The starting design is a 68-residue minibinder with three helices, and its target is an MD-2-related lipid-recognition domain-containing protein from Ciona intestinalis.

Target sequence: MKIFFILLLVINPIYTRSPMPKSLVVVDCEPRSRLSISVSPDPLVYKKPFEITVKAWAIFKYKEAWGKFDIWWGKGPGNTTRLFSGQGSLCGKTGYKCNGRIGAFLFINQKEVATQIPFPGFYNASFSVYSNNGRRLLCGRLQVPVIEKP

Starting design: DDDEKFFKEFRKLFKKKKFSLLRAIAKIQVRIQAFLASGGDKDKKLSDEEVDKKAAKLLKDFFKNNFQ

Predicted structure:
């Protein structure tokens, strides 16, 4: 028992001492949706245009969807400053009807060319989408490096 | 102190809607919401103009409620 606990502690320090990622890191915390997120360029570059691609599959029927997200920024991989967070109904409660379809494919390619990323560093984001019965539809945790120069 | 300077500058850029990463995230949220509502029906996909409007309103409303 104590030996396993010691091994877990050793493993945990590895995660807290991880070097700063050089590119986008995505943890898919709802693997059944097969969430995929990518950026171009990767890493993102301070004051340069970029695009973000999001792919996922709808895996359950739902009558309501509720979203939650948090975004932080810091100069290193540790989070020091919360930029903003929010939660709310995405459909089903405010007259915005959900039309959930099992097997529907989400594909987003979002480009930004006219504005800037004003702060280099590391952006951390987490988001979740839940159905009316509490099942998780989408879940992601991202570490998004933004560098000054490639 | 550096965090205070960052947050002040962040609020300034947020008011001016010049924070491209946050704009992109808001647009993605709008597109995800539309996807969930339509079940992925291509005939109900929002135009880029509709996404821009909804994302701008989302950011404006969030700012009013949190940064008066």
């Amino acid at each position: 028992m104590k030996i396993f606990f010691i091994l877990l502690l050793v493993i945990n320090p590895i995660y807290t001492r991880s070097p700063m990622p050089k590119s986008l890191v995505v943890v898919d915390c709802e693997p059944r949706s097969r969430l995929s997120i990518s950026v171009s360029p990767d890493p993102l570059v301070y004051k340069k245009p970029f695009e973000i691609t999001v792919k996922a599959w709808a895996i359950f029927k739902y009558k309501e969807a509720w979203g939650k997200f948090d975004i932080w920024w810091g100069k290193g991989p540790g989070n020091t400053t919360r930029l903003f967070s929010g939660q709310g109904s995405l459909c089903g409660k405010t007259g915005y009807k959900c039309n959930g379809r099992i097997g529907a494919f989400l594909f987003i390619n979002q480009k930004e060319v006219a504005t800037q990323i004003p702060f280099p560093g590391f952006y951390n984001a987490s988001f979740s989408v839940y159905s009316n019965n509490g099942r998780r539809l989408l879940c992601g945790r991202l570490q998004v490096p933004v560098i000054e120069k490639p | 102190d550096d965090d205070e300077k960052f947050f002040k500058e962040f609020r300034k850029l947020f008011k001016k809607k010049k924070f491209s990463l946050l704009r992109a995230i808001a647009k993605i949220q709008v597109r995800i919401q539309a996807f969930l509502a339509s079940g992925g029906d291509k005939d109900k996909k929002l135009s880029d103009e509709e996404v821009d409007k909804k994302a701008a309103k989302l950011l404006k409303d969030f700012f009013k409620n949190n940064f008066q």

The binder's second helix lies along the target's largely hydrophobic strands, reaching from target Phe50 to the loop around Asn99. The first helix meets target Trp73, Leu83 and Phe119, and the third touches target Phe84. All structures and outcomes here come from comparing computed predictions, not from measurements. Each mutant is built on and judged against the reference, the best design so far, initially the starting design.

Problem: Does R31L+G39F strengthen or weaken the complex with the target?

Solution: It is predicted to weaken it greatly. In the reference, binder Arg31 lies against target Ile108 and hydrogen-bonds to Gln110, while the backbone of binder Gly39 bonds to target Asn99 and Arg101. Leucine cannot make arginine's hydrogen bond, and phenylalanine may crowd the loop. The mutant cannot be placed reliably, so both explanations are inferences.

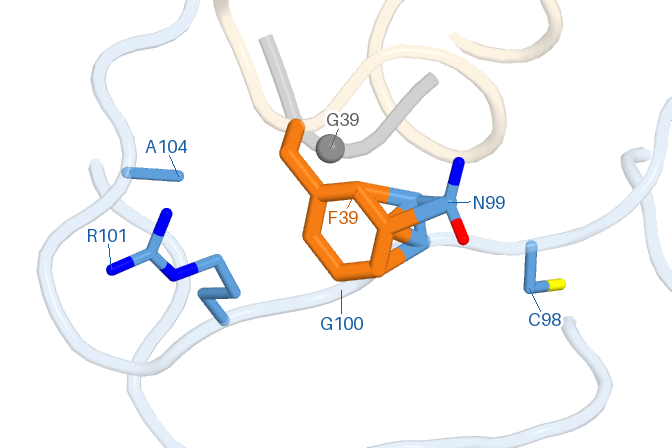
G39F near target Asn99 and Arg101, with the old side chain gray, the new one orange and target residues blue. In every panel, a dashed line is a polar contact in that particular model; only those that persist from model to model count as bonds in the text.

Problem: Would Q33F+F35M make the binder better?

Solution: Probably not; it looks far worse, with no dependable predicted placement. Binder Gln33 normally hydrogen-bonds to the backbone of target Leu90, which a phenylalanine side chain cannot do. Binder Phe35 rests among target Ala58, Ala104, Phe105 and Leu106, where flexible methionine may fit less well than a flat ring.

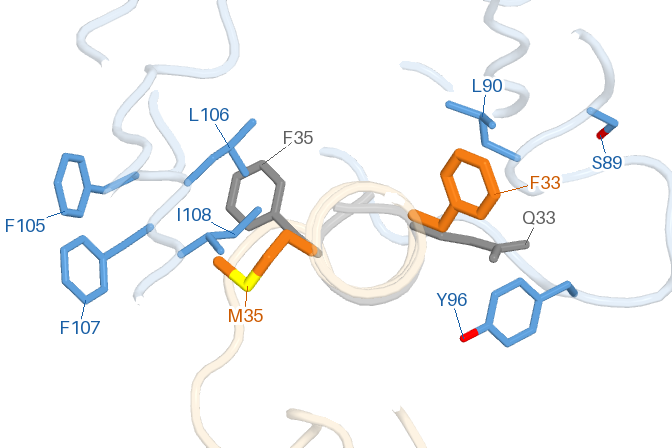
Q33F+F35M near target Leu90, Tyr96, Phe105 and Leu106.

Problem: Does R31V+A34M make this a better binder?

Solution: No, it is predicted to be a much worse one. Binder Ala34 has no consistent partner, whereas valine at 31 lacks the reach and polarity with which arginine meets target Ile108 and Gln110. That casts suspicion on R31V, but the mutant's position is uncertain and the methionine could also matter.

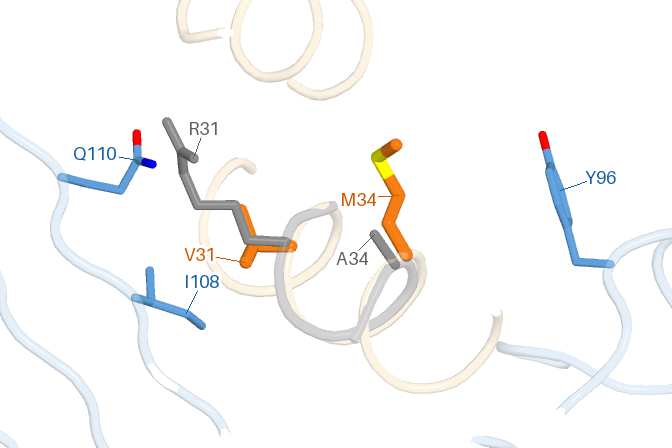
R31V+A34M near target Tyr96, Ile108 and Gln110.

Problem: Suppose S20R+G39M were present. Would this become a poorer binder of the target?

Solution: Yes, a far poorer one is predicted, without a trustworthy bound arrangement. In the reference, binder Ser20 touches target Phe50 and hydrogen-bonds to the backbone of Gln116 and Ile117. Like binder Gly39, it is a small residue close to the target's main chain, so a long replacement at either site may not fit.

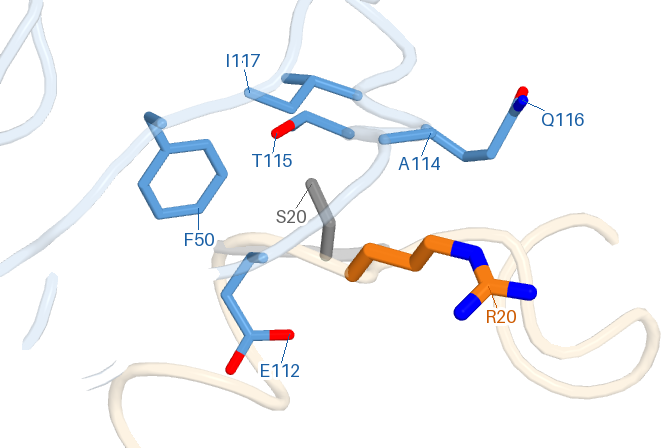
S20R near target Phe50, Gln116 and Ile117.

Problem: Does F6H+F7Q strengthen or weaken the complex?

Solution: It is predicted to do neither, so the reference stays. Binder Phe6 contacts target Trp73, Leu83 and Phe119; histidine keeps Trp73 and trades the others for packing and a hydrogen bond with Thr81. Binder position 7 only grazes the target either way, and binder Asp2 loses its salt bridge to target Lys75. The new polar contact may offset the losses.

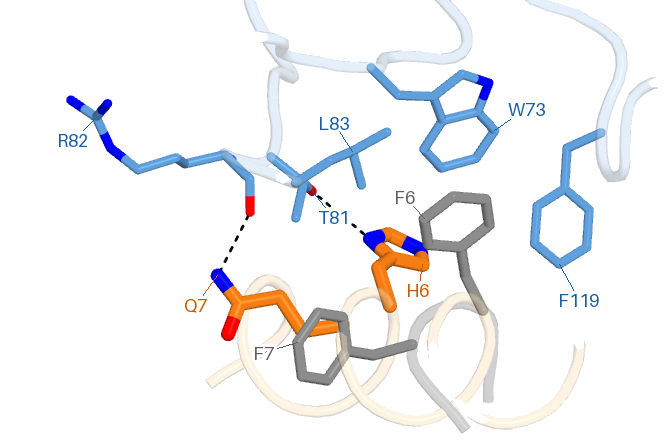
F6H+F7Q near target Trp73, Thr81, Leu83 and Phe119.

Problem: Would L22A+A34R make the binder better?

Solution: Probably, yes; the prediction improves, and this mutant becomes the reference. Binder position 22 still touches target Phe84, and position 34 still has no regular partner. Elsewhere, binder Phe14 gains target Phe84, binder Ile25 gains target Phe69, and binder Leu36 forms a backbone hydrogen bond with target Asn99, although binder Ile28 loses target Val54. The smaller alanine may let the helices settle differently, but neither edit is tested alone.

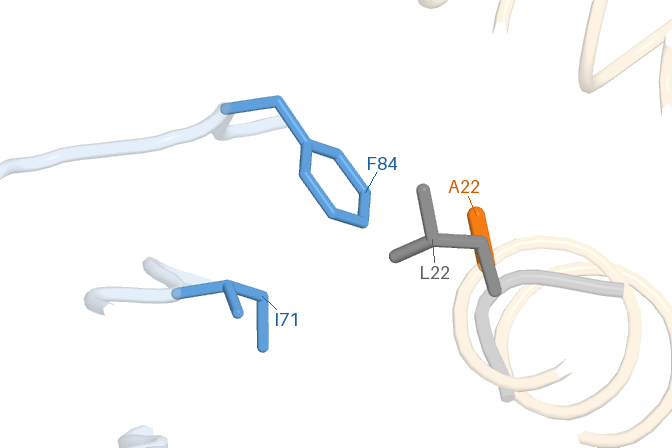
L22A near target Ile71 and Phe84.

Problem: Does R31Y+K45I make this a better binder?

Solution: No, the computed result is far worse, and no clear binding position emerges. Binder Lys45 only brushes target Phe107, so losing binder Arg31 is the likelier cause. Tyrosine can hydrogen-bond, but its rigid ring may not lie along target Ile108 and reach Gln110 as arginine does.

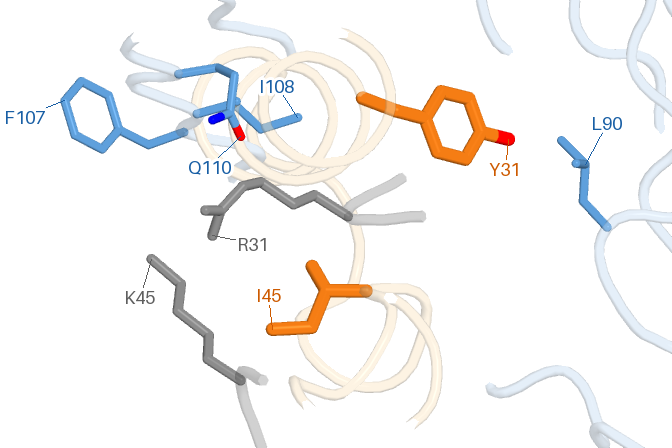
R31Y+K45I, overlaid on the reference's pose, near target Phe107, Ile108 and Gln110.

Problem: Suppose F14L+R23Q were present. Would this become a poorer binder?

Solution: Yes, it is expected to be much poorer. In the reference, binder Phe14 meets target Phe84, and binder Arg23 forms a salt bridge with target Glu112. The edits remove an aromatic ring and a positive charge. Either could matter, and the modelled complex is too uncertain to tell.

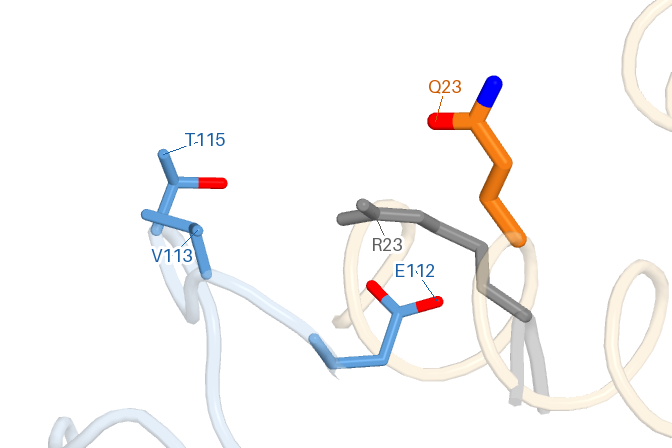
R23Q, overlaid on the reference's pose, near target Glu112, Val113 and Thr115.

Problem: Does Q33H+F35N strengthen or weaken the complex?

Solution: It weakens the predicted complex sharply, leaving the binder's placement unresolved. Histidine may miss the bond that binder Gln33 makes to the backbone of target Leu90. Small, polar asparagine also seems a poor substitute for binder Phe35 on the hydrophobic patch around target Leu106.

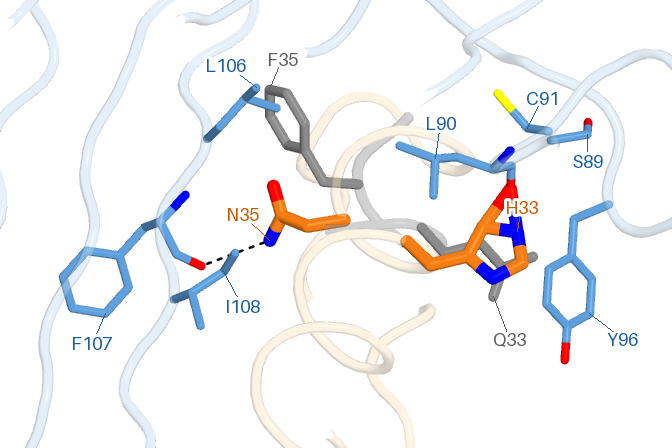
Q33H+F35N near target Leu90, Tyr96 and Leu106.

Problem: Would F19L+L21V make the binder better?

Solution: Probably not; the prediction looks far worse and offers no reliable geometry. In the reference, binder Phe19 sits against target Pro118, and binder Leu21 against target Tyr123. Both replacements are hydrophobic but smaller, which suggests that size and shape matter here as well as greasiness.

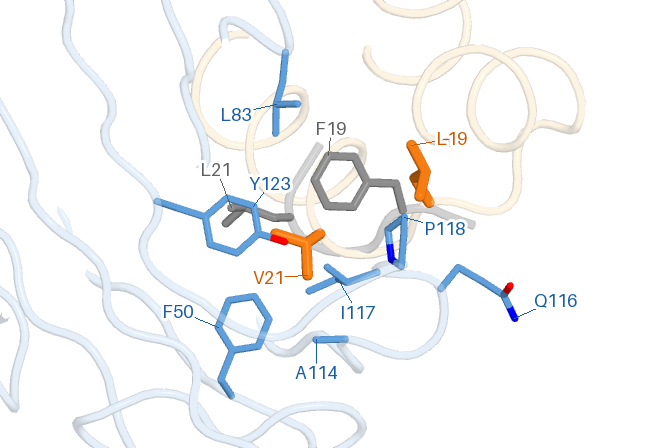
F19L+L21V near target Phe50, Pro118 and Tyr123.

Problem: Does A37S+F62W make this a better binder?

Solution: Yes, it is predicted to, and both edits join the reference. Binder position 37 only skims the target loop around Cys98 before and after, while binder Trp62 meets target Phe69 and Phe84 just as phenylalanine does. Binder Ser20 loses its backbone bond to target Gln116, and binder Ala24 loses target Glu112. The larger ring may cover its aromatic partners better, or serine may suit the polar loop, but the contacts do not explain the gain.

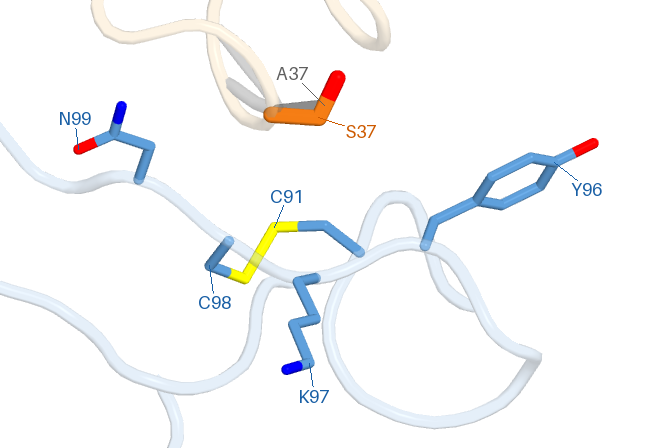
A37S near target Cys91, Lys97, Cys98 and Asn99.

Problem: Suppose F14M+N66D were present. Would this become a poorer binder?

Solution: Yes, a poorer one, as modelled. Binder Phe14 and Asn66 both lean on target Phe84, and the asparagine also hydrogen-bonds to the backbone of target Ser85. Neither replacement holds a lasting contact. Binder Asp2 regains its salt bridge to target Lys75 and binder Lys5 reaches target Phe119, apparently without making up the loss.

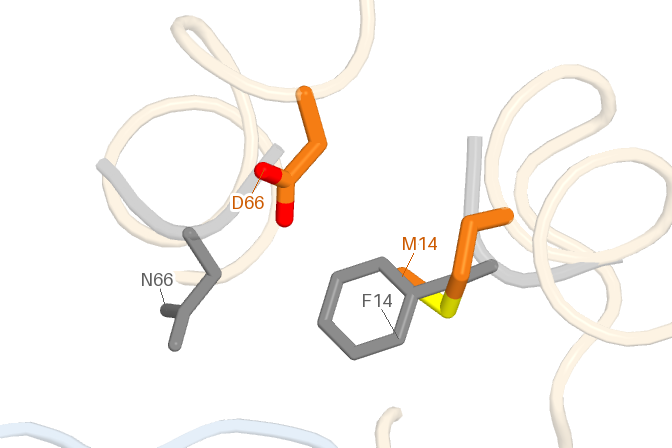
F14M+N66D, with the reference overlaid on the mutant's pose.

Problem: Does Q29M+G39I strengthen or weaken the complex?

Solution: It is predicted to weaken it. Binder position 29 switches from target Leu90 to Phe69, and binder Ser20 recovers its backbone bond to target Gln116. However, isoleucine at 39 loses glycine's bonds to target Asn99 and Arg101. Its branched side chain may prevent the close approach that glycine allows, though Q29M could contribute.

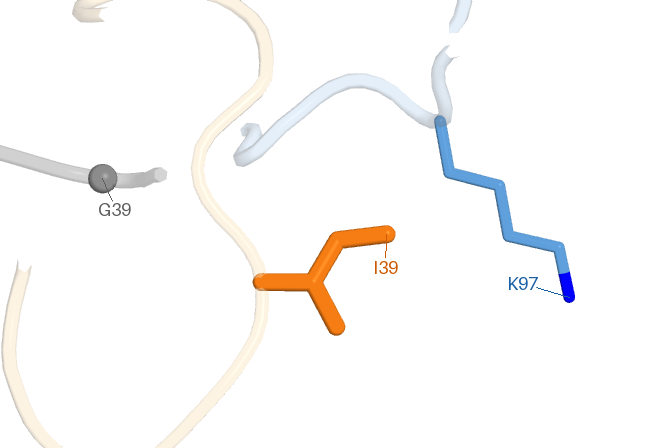
G39I near target Lys97, with the reference overlaid on the mutant's pose.

Problem: Would D2W+L36M make the binder better?

Solution: Probably not; predicted binding looks unchanged, and the edits are not kept. Binder Asp2 has no stable partner in the reference, whereas tryptophan reaches target Trp73, Asn79, Thr80 and Thr81. Binder Met36 retains leucine's backbone bonds and its packing with target Tyr62 and Leu90, adding Ala65 and Val129. Why the extra contacts bring no benefit is unclear.

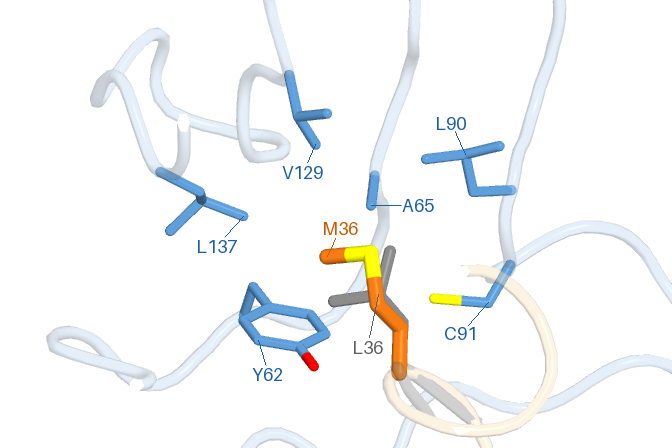
L36M near target Tyr62, Ala65, Leu90 and Val129.

Problem: Does F19Y+N66Q make this a better binder?

Solution: No, a worse one is predicted. Binder Tyr19 keeps target Pro118 but exchanges packing against Tyr123 for a hydrogen bond. Binder Gln66 preserves asparagine's contacts with target Phe84 and Ser85 and adds packing on the latter, while binder Asp2 and Ser20 also gain contacts. Burying a hydroxyl at 19 may be costly, but the contacts give no clear explanation.

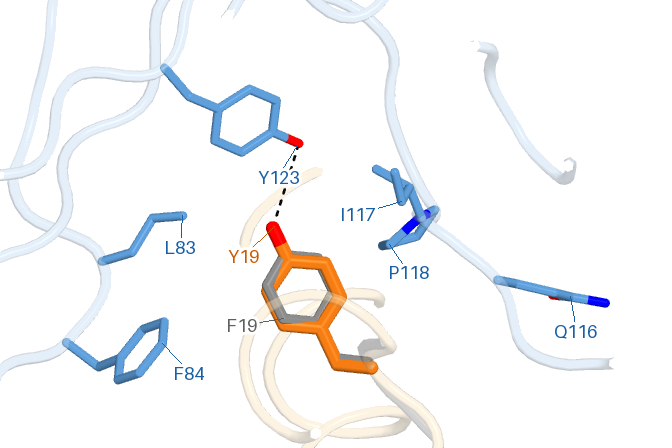
F19Y near target Pro118 and Tyr123.

Problem: Suppose S20K+F67K were present. Would this become a poorer binder?

Solution: Yes, it is predicted to be far poorer. Binder position 20 leaves target Phe50 for Thr115 and Gln116, and position 67 loses its faint touch on target Leu83 and Phe84. Binder Ala24 gains target Gln110 and Glu112, but binder Phe14, Phe19 and Arg23 lose, respectively, target Phe84, Tyr123 and the Glu112 salt bridge. A long side chain at 20 may displace its neighbours, although F67K may share the responsibility.

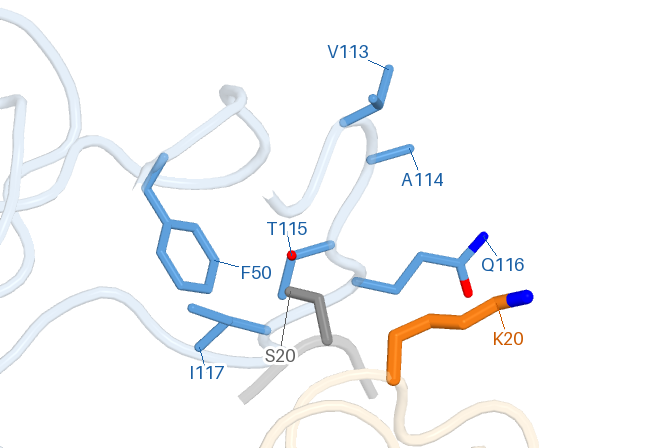
S20K near target Phe50, Thr115 and Gln116.

The best design overall carries L22A+A34R+A37S+F62W. It is predicted to be far better than the start, with a confidently modelled interface.

Final design: DDDEKFFKEFRKLFKKKKFSLARAIAKIQVRIQRFLSSGGDKDKKLSDEEVDKKAAKLLKDWFKNNFQ

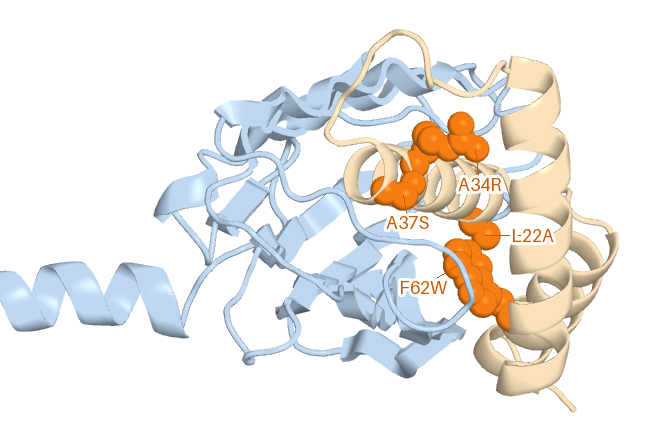
The whole final complex, with the target pale blue, the binder pale orange and side chains that differ from the start as orange spheres.

The predictions favor a hydrophobic central helix with well-placed polar groups. Binder Leu21, Ile25, Ile28, Phe35 and Leu36 supply its nonpolar face, and binder Phe19 covers target Pro118 and Tyr123. Around target Phe84, the favored binder combination is aromatic Phe10, Phe14 and Trp62, small Ala22, and Asn66 with its neutral amide. On the polar side, binder Arg23 and Lys27 offer positive charge to target Glu112, binder Arg31 reaches target Gln110, and binder Gln33 bonds to the backbone of target Leu90. Binder positions 2, 6, 7 and 36 appear to tolerate the changes tried.

Because the edits come in pairs, lessons about single positions remain inferences. With that caution, the predictions favor keeping binder Ser20 and Gly39 small, and they count against replacing Arg31, trading away Gln33 and Phe35, shrinking positions 19 and 21 together, or giving up the packing around target Phe84.